Q: The target is a HAD family hydrolase from a Chloroflexota bacterium: MAVAGRPAGRSGGSRIVEHRQRNILRSAPPNGARARRRAVVFDFDGTLVDSYPLIEAAFSTVMRKHALDERARALFRQSRGLPLPEQMRRVSPDLWEDLVATYRRADSRLGPAQVFRGIPTLVRTLRQRGVQLGVVSCKRRVLVETELEGIGLHRYFDVIIGYEDVSPPKPAPDPLLAAINHLELPLGSALYVGDSLVDMETGQAARVRTVLAAWGHSAEMNGEFARYRLRALRPRDLLALVDDLGPNGHQHAA

The starting nanobody is: QVQLVESGGGVVQPGRSLRLSCAASGFFFSISRMGWYRQAPGKQRELVASIDNLGDDINYADSVKGRFTISRDNSKNTMYLQMNSLKPEDTAVYYCARNRKNFSPPPEFYRYWGQGTQVTVSS

A: Every structure here is a computed model, and every binding outcome is a prediction drawn from those models.

Q: Numbering each chain sequentially, what does R100Y+F103M+Y110F in the binder's CDR3 do?

A: This mutant is predicted to weaken binding, so the starting sequence remains the working design. Binder Arg100 originally forms a salt bridge with target Asp158, while Phe103 nestles among target Glu145, His154 and the stretch from Phe157 to Ile160. Tyrosine lacks the charge and methionine lacks the ring, so either could be responsible; binder Tyr110 has no lasting contact to lose. The mutant cannot be placed reliably, leaving its new contacts unknown.

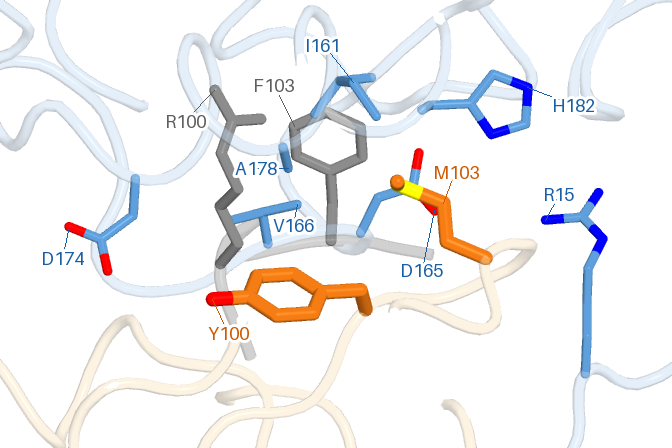
R100Y and F103M are shown with old side chains in gray, new ones in orange, and target residues including Ile161, Asp165 and His182 in blue. In every panel, a dashed line is a polar contact in that particular model; the text counts only contacts that most of the models share.

Q: What about F109D+R111A, also in CDR3?

A: It is expected to enhance affinity and becomes the working design. Binder Arg111 pairs with target Glu184 but also sits near the positive target Arg37, and alanine gives up both the attraction and the repulsion. Binder position 109 goes from grazing target His19 to grazing Arg10. As the binder shifts, its Phe28 gains a backbone hydrogen bond to target Asn181. Relief of repulsion may help, though neither substitution is tested alone.

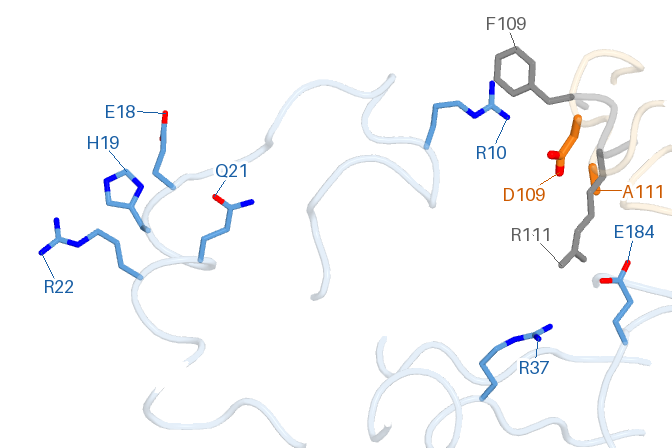
F109D and R111A appear with target Arg10, His19, Arg37 and Glu184.

Q: How does N102D+F103Y fare?

A: It is predicted to be severely damaging and is dropped. In the working design, binder Asn102 rests against target Val159 and hydrogen-bonds to the backbone of Ile160, both in a strand. Aspartate cannot donate a side-chain hydrogen bond and brings negative charge near target Asp158, while a hydroxyl on binder residue 103 may crowd its site. These are inferences, since no dependable complex emerges.

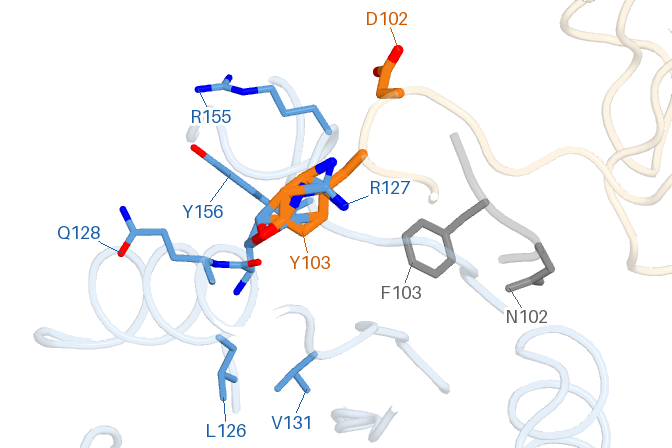
N102D and F103Y are drawn with target Arg127, Arg155 and Tyr156.

Q: And N102E+F103L at the same positions?

A: A large loss of affinity is expected, so Asn102 and Phe103 stay in the binder. The mutant's placement is again uncertain. Glutamate is longer than asparagine and charged, which may spoil the fit against the target strand. Leucine remains hydrophobic but lacks phenylalanine's broad, flat face.

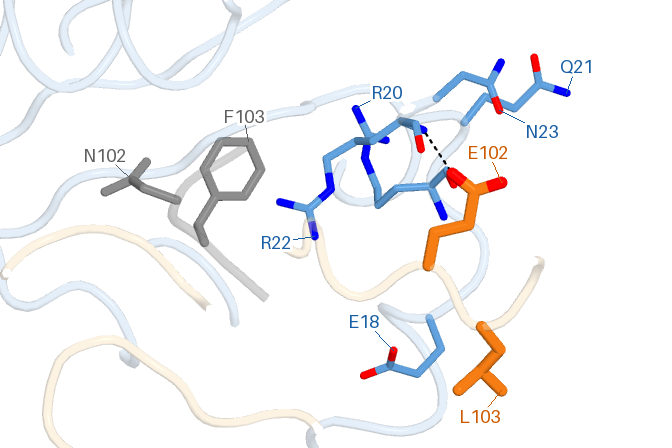
N102E and F103L are shown with target Glu18, Arg20 and Arg22.

Q: What happens with S32K+S104G?

A: This pair is predicted to weaken binding greatly and is not kept. Binder Ser32 in CDR1 only brushes target His182, and Ser104 in CDR3 only brushes target Glu145. Such light contacts do not explain the loss, and the mutant has no trustworthy model. Lysine might be too bulky, or glycine might loosen the loop beside binder Phe103.

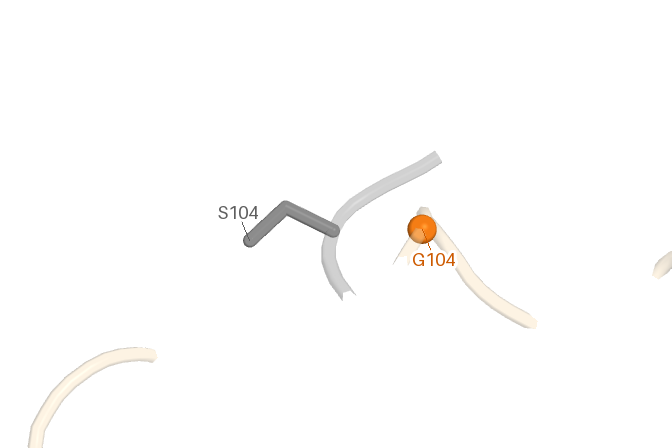
S104G is shown with no target residue near enough to draw.

Q: What does F28Y do in CDR1?

A: It is predicted to strengthen binding and joins the working design. Like phenylalanine, binder Tyr28 lies against Ala178 and Asn181 on a target helix and makes a backbone hydrogen bond to Asn181. In the shifted complex it also reaches target Leu177. This single substitution earns the credit, plausibly by preserving the ring while covering more of the helix.

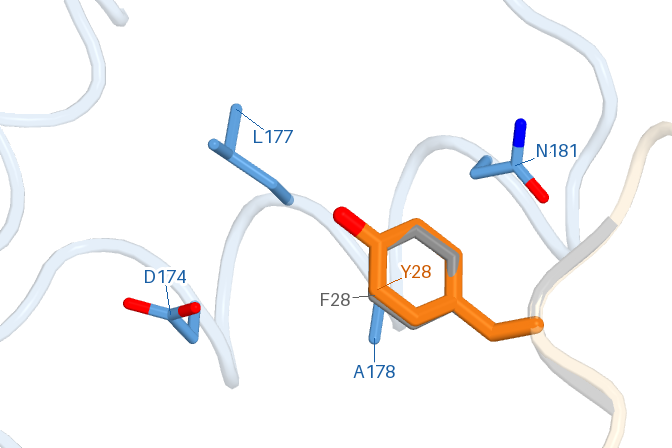
F28Y appears with target Asp174, Leu177, Ala178 and Asn181.

Q: How about S30G+Y112Q?

A: Affinity is expected to rise, and both substitutions carry forward. At the end of CDR3, binder Gln112 keeps the hydrogen bond to target Glu184 without tyrosine's packing, suggesting that a polar group suffices. Binder Gly30 in CDR1 skims target Asp165, as serine does. The binder also shifts, and its Arg98 recovers a hydrogen bond to the target His182 backbone seen in the starting design. Either substitution could drive the gain.

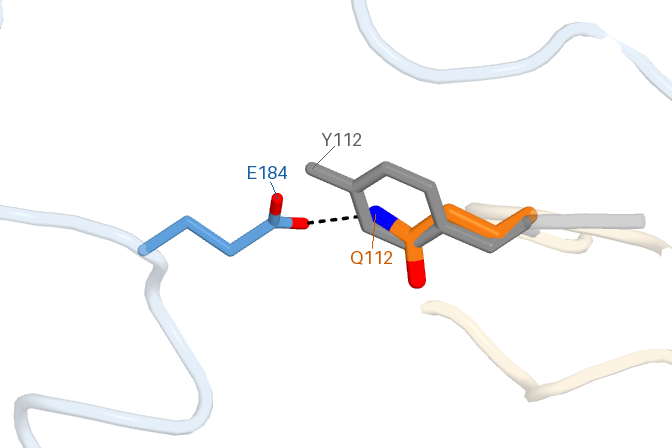
Y112Q is drawn with target Glu184.

Q: What is the outcome for N99S+P106D+D109Y in CDR3?

A: The combination is predicted to be advantageous and becomes the working design. Binder Asp109, which by now forms a salt bridge with target Arg26, gives way to a tyrosine with no stable partner. Binder residue 99 still only grazes target His182, and residue 106 has no persistent contact before or after. The binder repositions, but these contacts do not explain the improvement.

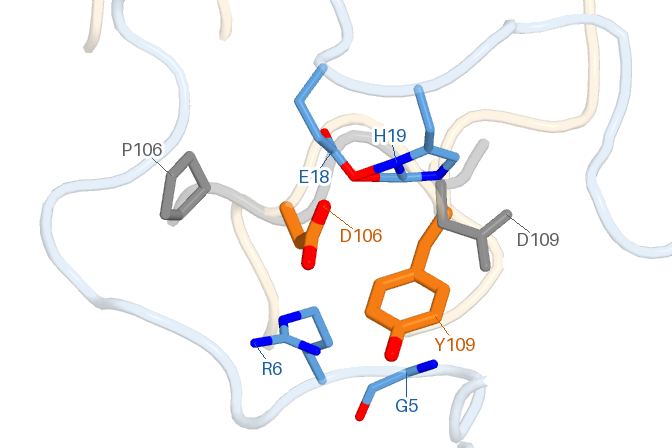
P106D and D109Y are shown with target Gly5, Arg6, Glu18 and His19.

Q: And N53P+Y109H?

A: That mutant is expected to reduce affinity sharply, so the working design stands. Binder Asn53 in CDR2 hydrogen-bonds to target Arg141 and Asp165, a pairing suited to an amide that both accepts and donates. Proline merely leans on Arg141 and may also distort the loop. Binder His109, like tyrosine, finds no regular partner. In the shifted complex, binder Lys101 and Asn102 gain contacts, while Phe103 loses its packing against target Asp158. The lost CDR2 hydrogen bonds seem the likeliest cause, although N53P is not isolated.

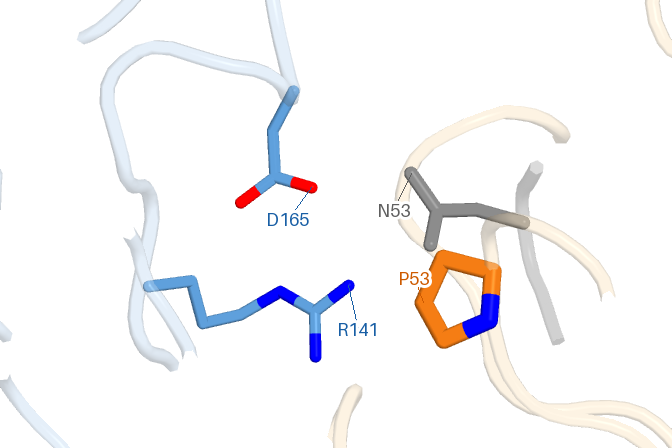
N53P appears with target Arg141 and Asp165.

Q: What does R33F+Y110F do?

A: It is predicted to strengthen binding, and both substitutions are kept. Neither binder position, 33 in CDR1 or 110 in CDR3, consistently touches the target before or after. The binder shifts, so an indirect effect on loop shape is possible, but the contacts offer no explanation.

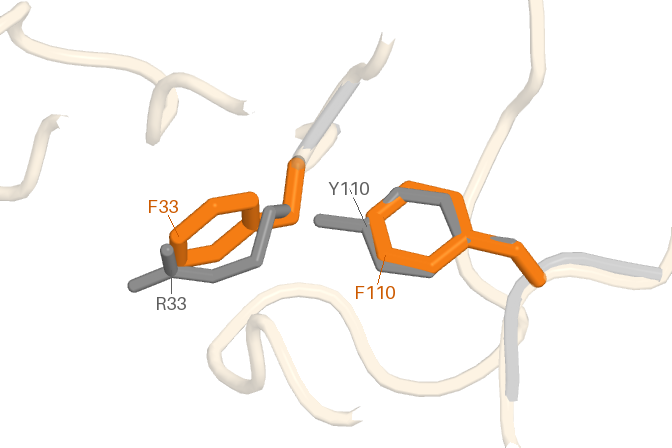
R33F and Y110F are shown without target residues, none being close enough to draw.

Q: How does Y28N+K101N+F103D compare?

A: It is predicted to be highly damaging and is set aside, with no reliable complex to inspect. It removes the binder's Tyr28 ring from the target helix and shortens Lys101, which hydrogen-bonds to the backbone of target Arg155 and Phe157. It also replaces binder Phe103 with a negative charge where target Glu145 and Asp158 could repel it. Any of these may contribute.

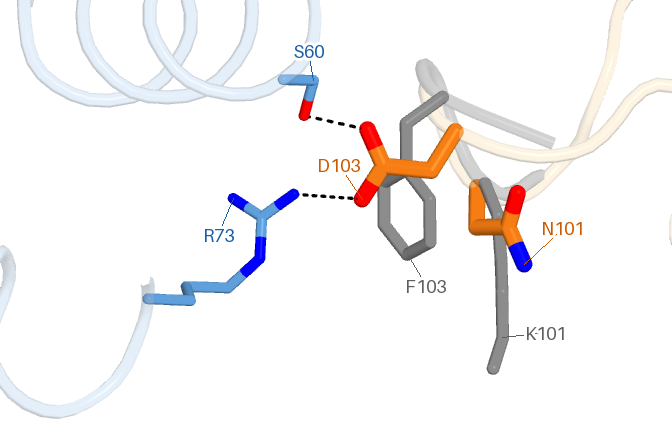
K101N and F103D are drawn with target Ser60 and Arg73.

Q: What about I31F+S32G+R100F?

A: Binding is predicted to weaken markedly, leaving the working design unchanged. Binder Ile31 in CDR1 fits among target Ile161, Asp165, Ala178 and His182, where phenylalanine may be too large. Binder Phe100 cannot keep arginine's salt bridge to target Asp158, and glycine at 32 may loosen CDR1 near target His182. The mutant's placement is too uncertain to confirm these ideas.

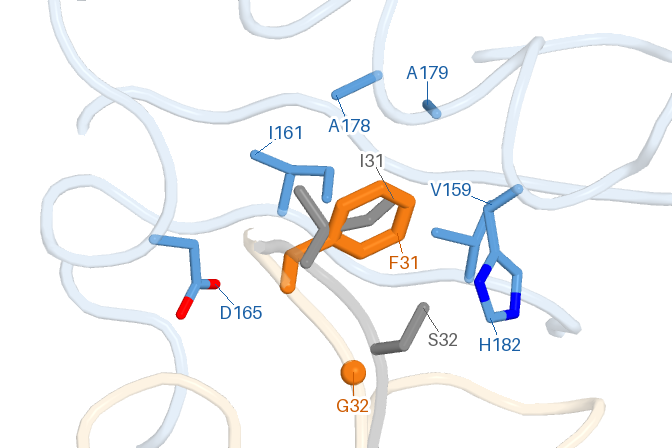
I31F and S32G appear with target Ile161, Asp165, Ala178 and His182.

Q: What follows from F27T+R98Y+F103R?

A: It is expected to reduce affinity greatly and is rejected. Binder Arg98 in CDR3 hydrogen-bonds to target His182 and forms a salt bridge with Glu184, which neutral tyrosine cannot reproduce. Arginine at binder position 103 probably fits the phenylalanine site poorly, despite the acidic neighbors. Binder Phe27 in CDR1 has only a glancing contact with target Asn181. The new contacts cannot be modeled with confidence.

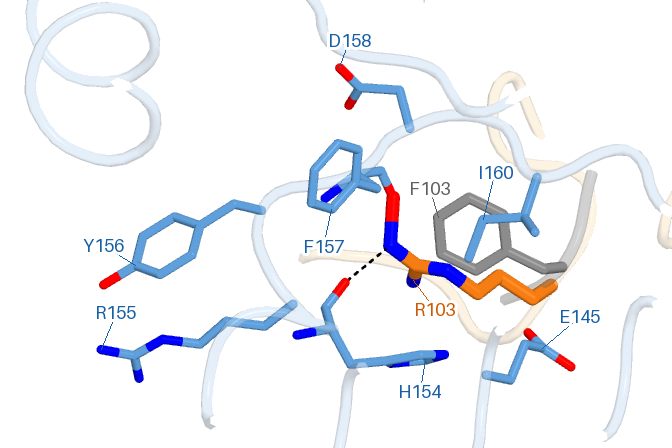
F103R is shown with target Glu145, His154, Phe157, Asp158 and Ile160.

Q: And R100Q+N102Q?

A: This mutant is predicted to be very damaging and is not adopted. It has no well-defined position on the target. Glutamine at binder position 100 would ease repulsion from target Arg127 but sacrifice the salt bridge to Asp158. At 102 it keeps the amide, yet the extra carbon may misalign the hydrogen bond to target Ile160.

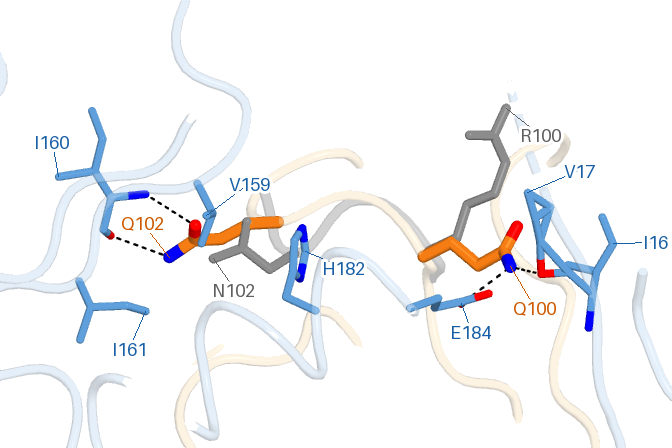
R100Q and N102Q are drawn with target Val159, Ile160 and His182.

Q: Which design is best overall?

A: The one carrying F28Y+S30G+R33F+N99S+P106D+F109Y+Y110F+R111A+Y112Q is predicted to bind far better than the start, with a confidently modeled interface. Its sequence is: QVQLVESGGGVVQPGRSLRLSCAASGFYFGISFMGWYRQAPGKQRELVASIDNLGDDINYADSVKGRFTISRDNSKNTMYLQMNSLKPEDTAVYYCARSRKNFSPDPEYFAQWGQGTQVTVSS

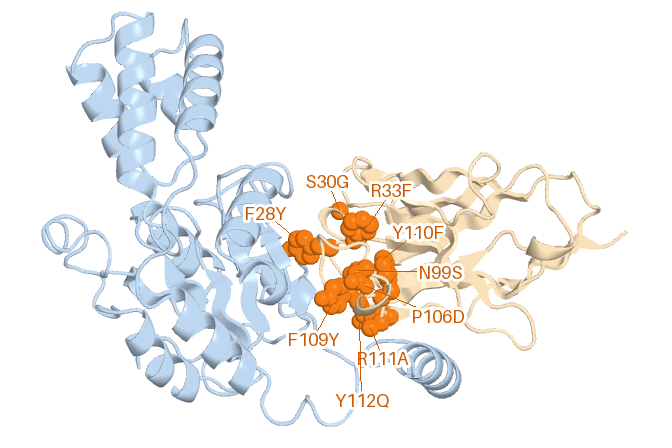
The whole complex shows the target in pale blue and the binder in pale orange, with side chains that differ from the start as orange spheres.

Q: What does this target want from a binder?

A: The predictions favor a CDR3 that keeps Arg98 for target His182 and Glu184, Arg100 for target Asp158, and Lys101 and the short amide of Asn102 for the target backbone. Binder Phe103 supplies a plain aromatic ring for the site around target His154, Phe157 and Ile160, while Gln112 offers target Glu184 a hydrogen bond.

In CDR1, they favor aromatic Tyr28 and branched, hydrophobic Ile31 against the target helix bearing Ala178. In CDR2, Asn53 links target Arg141 and Asp165; in the final model, binder Asp52 also pairs with that arginine, and Leu54 rests on target Glu164.

They argue against disturbing binder positions 100 to 103, proline at 53, or replacing Ile31, Ser32 or Arg98, although all that evidence comes from combined substitutions. The predicted gains come from keeping this core, extending the ring at 28, and varying positions around the edge of the interface.